Substitutions in a nanobody against a glutaredoxin-like domain

The target is a glutaredoxin-like domain from Actinopolyspora.

Target sequence: MSETATHEVTLLVRRDCPACDTAAAEIDGVCSEMGVSWSTSDVDADAELRAEYGDRVPVILVDGVEHGFWKVEPQRLRAALAR

Starting nanobody, numbered sequentially rather than by an antibody scheme: QVQLQESGGGLVQAGGSLRLSCAASGNLDDILLVGWYRQAPGKERELVASILLREVTKYADSVKGRFTISRDNAKNTVYLQMNSLKPEDTAVYYCAAPPLGYYPPSNTREEDFDYWGQGTQVTVSS

Every judgment of binding here comes from a score given to a predicted interface, so structures and outcomes alike are computed, not measured.

1. We begin with two substitutions in the nanobody's CDR2, L52R and K58H. L52 rests against the target's W38 and T40, while K58 forms a salt bridge with the target's D28. By the score, this candidate is inferior to the starting design, which remains our baseline, the best design so far. It cannot be placed on the target with confidence. A charge beside the tryptophan may be costly, and a mostly neutral histidine may be a poor partner for aspartate, but we cannot separate the two effects.

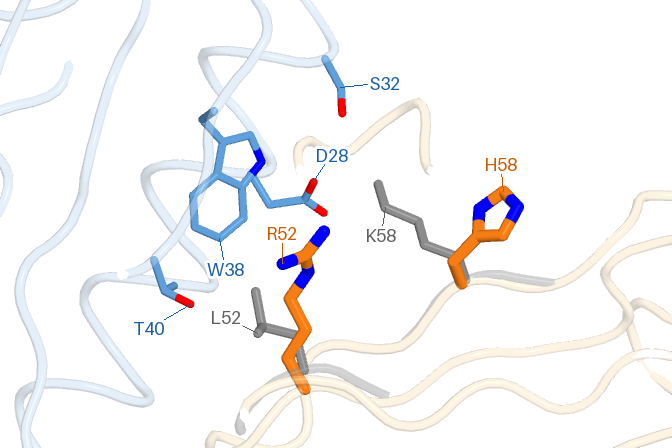
L52R and K58H are laid onto the baseline's pose near target D28, W38 and T40, with old side chains gray, new ones orange and target residues blue. These views use one predicted model apiece and draw its polar contacts as dashes; the description keeps to bonds found in a majority of the models.

2. Next comes K58R alone, replacing the lysine that pairs with the target's D28. The candidate is superior by the score and becomes the baseline. Arginine keeps the salt bridge, so the contacts do not explain the gain, though its longer reach and broad guanidinium group may meet the carboxylate more comfortably.

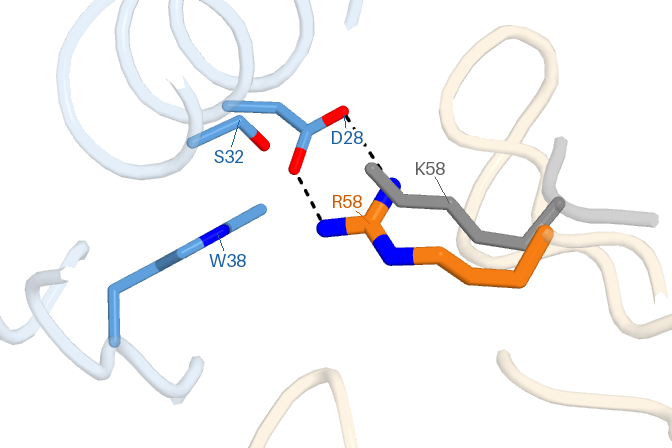
K58R is shown with target D28, S32 and W38.

3. Now we combine D29N in CDR1 with P105W in CDR3. D29 only grazes the target's R15, and P105 makes similarly faint contact with its W38 and S39. The result is far superior by the score, and both substitutions carry forward. N29 stays peripheral, brushing target R15 and D16. W105 lies against target W38, pairs with it through backbone hydrogen bonding, and also hydrogen bonds to target D28. Elsewhere in CDR3, G101 gains a backbone hydrogen bond with target D42, and Y102 and S106 settle against target S39 and S37, respectively. The nanobody's R58, meanwhile, loses its salt bridge. CDR3 appears to seat itself along the edge of a target strand, although this candidate alone cannot assign credit to either substitution.

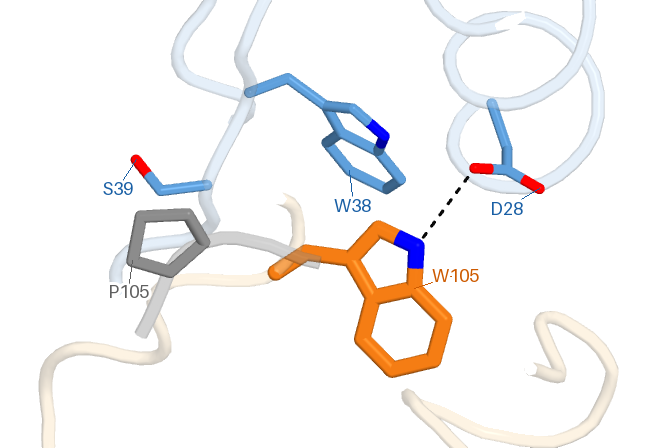
P105W appears beside target D28, W38 and S39.

4. One position earlier in CDR3, P104V replaces a proline that has only glancing contact with the target's W38 and S39. This proves far inferior by the score, so proline stays. Valine touches the same residues just as lightly. In CDR2, R58 regains its bridge to target D28, while E55 comes near the like-charged target D21. The local contacts offer no explanation, but proline restricts the backbone and may hold the loop in a shape that lets its neighbors engage.

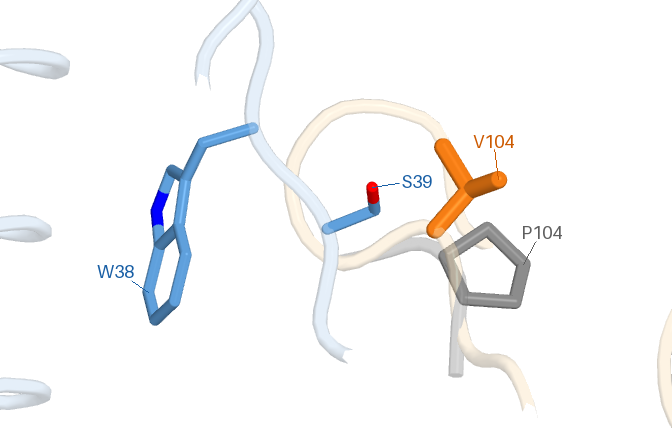
P104V is drawn with target W38 and S39.

5. Back in CDR2, V56R changes a valine that nestles against A24, A25 and D28 on a target helix. The score marks this candidate as far inferior, and the baseline stands. No reliable pose emerges, so we have no new contacts to read. Although arginine could in principle pair with the aspartate, it is probably too long and polar for a close fit against the alanines.

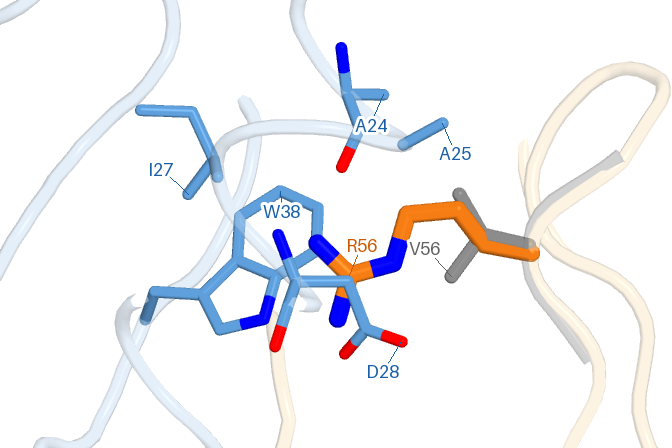
V56R is overlaid on the baseline's pose near target A24, A25, D28 and W38.

6. G101F adds an aromatic ring to the CDR3 glycine whose backbone hydrogen bonds to that of target D42. We get a far inferior candidate by the score, and keep glycine. Phenylalanine reaches target A45 and makes a backbone hydrogen bond to target S41, but the pairing with D42 is gone. A likely reading is that accommodating the side chain disturbs the alignment of the two backbones.

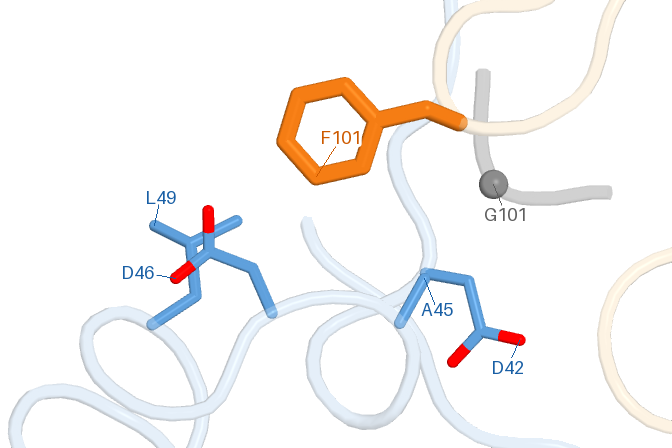
G101F is seen among target D42, A45, D46 and L49.

7. The next candidate carries G101D and Y102R in CDR3. In the baseline, G101 pairs with the backbone of target D42, and Y102 leans on target S39. Together the substitutions are far inferior by the score, and neither is kept. D101 merely skims target S41 and D42, and R102 has only faint contact around target S39. Either could be responsible. Still, both replacements for glycine lose its backbone bond, which suggests that the position needs glycine's small size or conformational freedom.

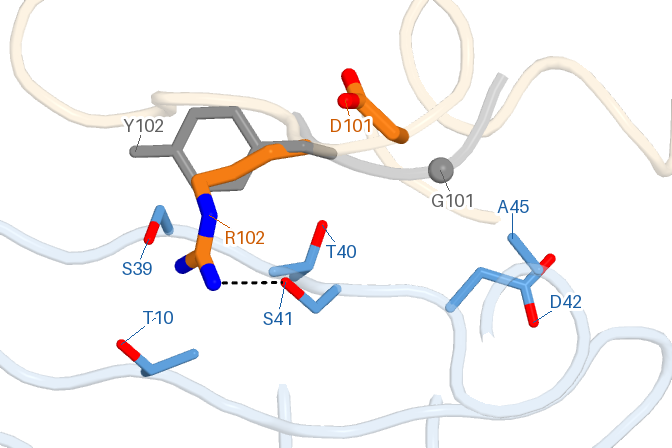
G101D and Y102R are shown with target residues including S39, T40, S41 and D42.

8. In CDR1, L32W enlarges a leucine that sits against the target's D42. By the score it is inferior, leaving the baseline unchanged. Tryptophan keeps that contact and spreads onto target V13, R14 and R15, so lost contact is not the explanation. Perhaps the bulky ring fits this space awkwardly; touching more of the target does not guarantee better predicted binding.

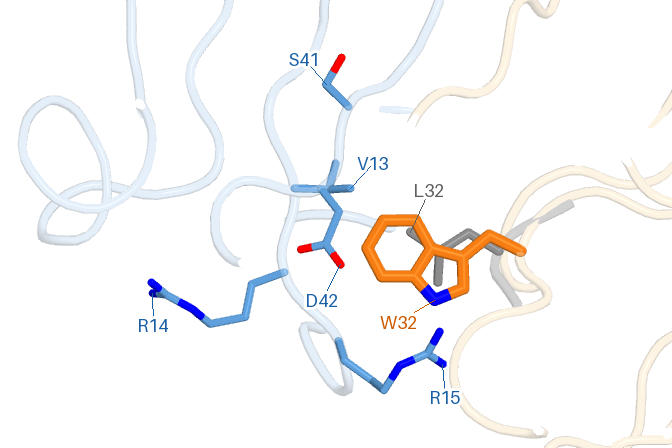
L32W appears with target V13, R14, R15 and D42.

9. With S106E we return to CDR3. This serine contacts target S37 and hydrogen bonds to the backbone of target W38 through both its own backbone and its side chain. Glutamate is far inferior by the score and is dropped. The pose shifts, the bonds to W38 disappear, and E106, though still against S37, lies near target D28. Repulsion between the carboxylates plausibly adds to the cost of the lost bonds.

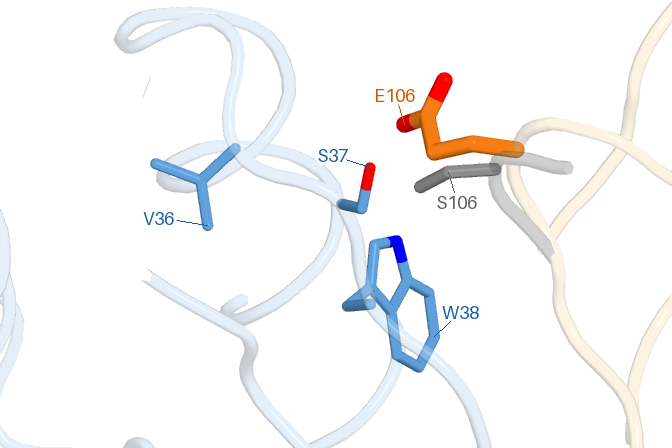
S106E is drawn beside target V36, S37 and W38.

10. Y103S removes the ring from a CDR3 residue whose backbone pairs with that of target T40. The candidate comes out inferior by the score, and tyrosine remains. Serine preserves the backbone bond, while the nanobody's L32 gains contact with target V13 and T40, and its R58 again bridges to target D28. These contacts do not account for the decline. The ring may help cover the strand or support the loop.

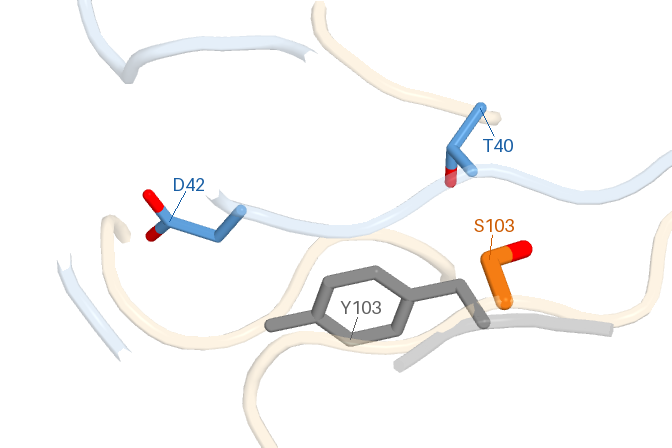
Y103S is shown near target T40 and D42.

11. V56G strips the side chain from the CDR2 valine that meets target A24, A25 and D28. Against the baseline this is far inferior by the score, so valine is retained. The nanobody adopts a different pose, with glycine scarcely reaching target D28 and W38. Taken with V56R, this suggests that the helix favors a compact hydrophobic side chain, large enough to fill the space without crowding it.

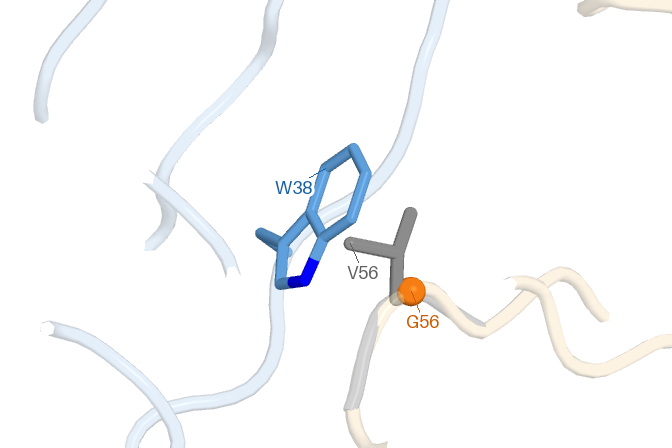
V56G is shown near target W38, with the baseline nanobody laid onto the new pose.

12. L100Y changes a CDR3 leucine that has no consistent contact with the target. By the score, tyrosine is superior, and it joins the baseline. Y100 lies against target R15, D42 and A45 and hydrogen bonds to D42. Tyrosine probably suits this partly charged patch because it offers a broad ring for packing together with a polar hydroxyl.

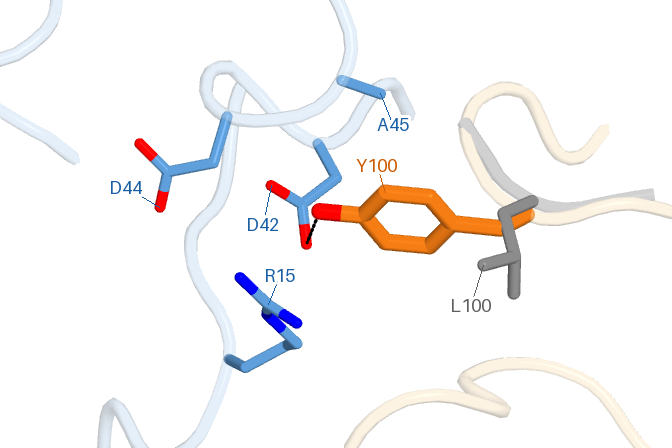
L100Y appears among target R15, D42, D44 and A45.

13. On that baseline, Y102I replaces the CDR3 tyrosine resting on target S39. The substitution is inferior by the score and is set aside. Isoleucine only brushes target T40 and S41, and the nanobody's Y100 loses its packing against target R15. The ring at 102 may therefore both cover the strand and help position Y100.

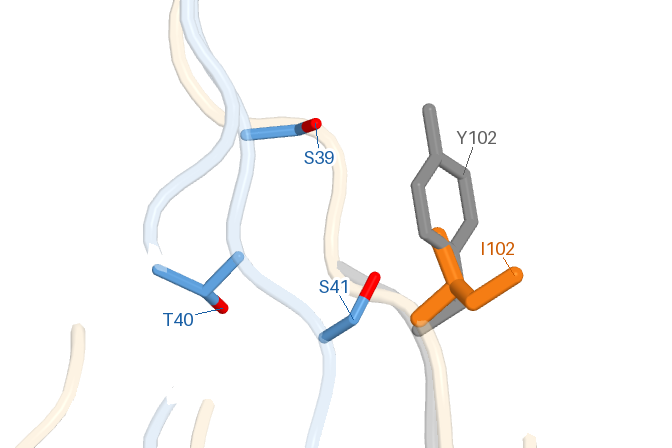
Y102I is drawn with target S39, T40 and S41.

14. Y102L puts a differently branched side chain in place of the same tyrosine, the one against target S39. This candidate is also inferior by the score, so Y102 stays. Leucine settles on target S41 instead, and Y100 again loses its packing on target R15. With both aliphatic replacements falling short, hydrophobicity alone seems insufficient; tyrosine's flat shape or polarity may suit this serine-rich surface.

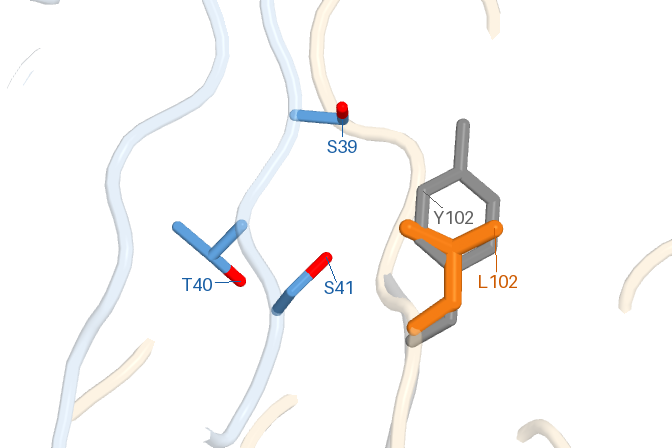
Y102L is seen beside target S39, T40 and S41.

15. W105P restores the original CDR3 proline, replacing a tryptophan that hydrogen bonds to target D28 and engages target W38 through packing and backbone pairing. The score puts this candidate far inferior to the baseline, and tryptophan is kept. Proline hardly reaches target W38 and S39, and Y100 loses its hold on target R15 and D42. CDR2 gains contacts, including the R58 salt bridge, without making up the difference. Because N29 is still present, this comparison isolates the importance of W105. Proline lacks both the indole ring and a backbone NH, which likely explains why it cannot anchor the loop in the same way.

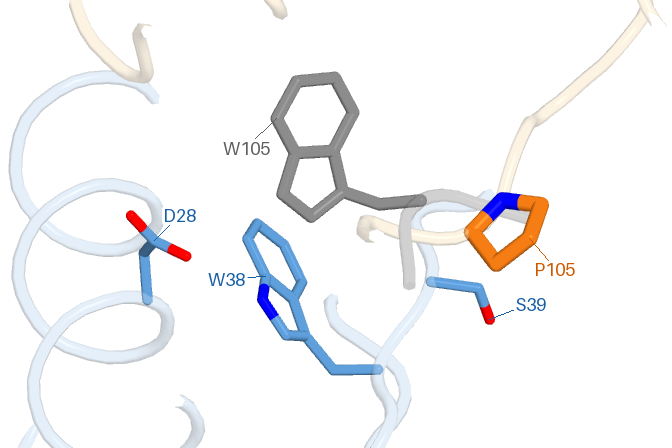
W105P is shown with target D28, W38 and S39.

16. S106N places a neutral amide where the CDR3 serine touches target S37 and hydrogen bonds to the backbone of target W38. It is inferior by the score, and the baseline holds. Asparagine still contacts S37 and hydrogen bonds to the backbones of target V36 and W38, but the direct backbone-to-backbone pairing is lost. Glutamate loses that pairing too, so serine's small size may be what lets the chains approach closely.

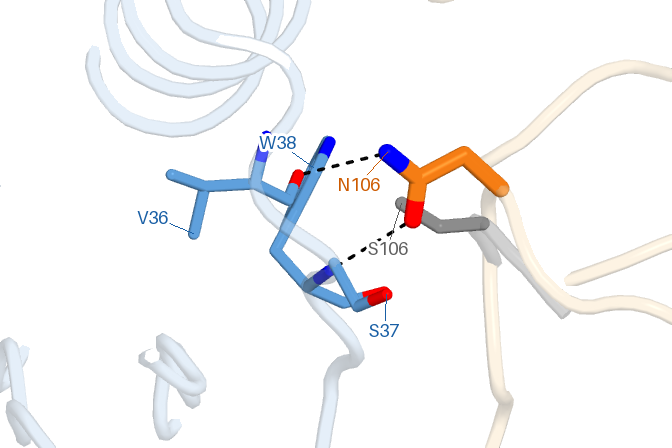
S106N appears next to target V36, S37 and W38.

The best design overall is candidate 12, which carries D29N, K58R, L100Y and P105W. It is far superior to the starting nanobody by the score, and its interface is predicted with confidence.

Final sequence: QVQLQESGGGLVQAGGSLRLSCAASGNLNDILLVGWYRQAPGKERELVASILLREVTRYADSVKGRFTISRDNAKNTVYLQMNSLKPEDTAVYYCAAPPYGYYPWSNTREEDFDYWGQGTQVTVSS

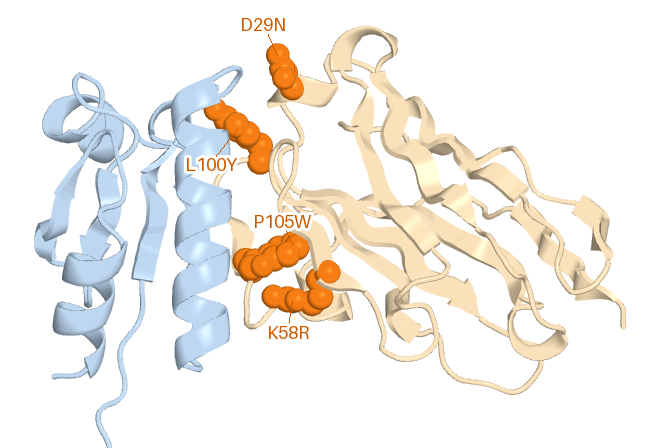
The whole final complex is shown with the target pale blue, the nanobody pale orange and the side chains that differ from the start as orange spheres.

What does this target want from a binder? The predictions favor a CDR3 that runs along the target's strand, with the backbones of G101, Y103, W105 and S106 pairing with target D42, T40 and W38. They favor tryptophan at 105, reaching target D28 and W38, and tyrosine at 100, covering target R15, D42 and A45. Around these they prefer glycine at 101, tyrosines at 102 and 103, proline at 104 and a small serine at 106.

In CDR2, the predictions favor compact, hydrophobic V56 against the target's helix. The best model also has L52 on target W38, L53 and R54 at target D21, and CDR1's D30 paired with target R15, though none of these is tested alone. Arginine is preferred to lysine at nanobody position 58 early on, but its salt bridge is absent from the final model, and the contribution of N29 is unresolved.

The predictions argue against a long charged residue or a glycine at nanobody position 56, a bulky ring at 32, and an acid at 106 near target D28. They also disfavor disturbing CDR3's backbone pairing, even when a substitution brings new contacts in exchange.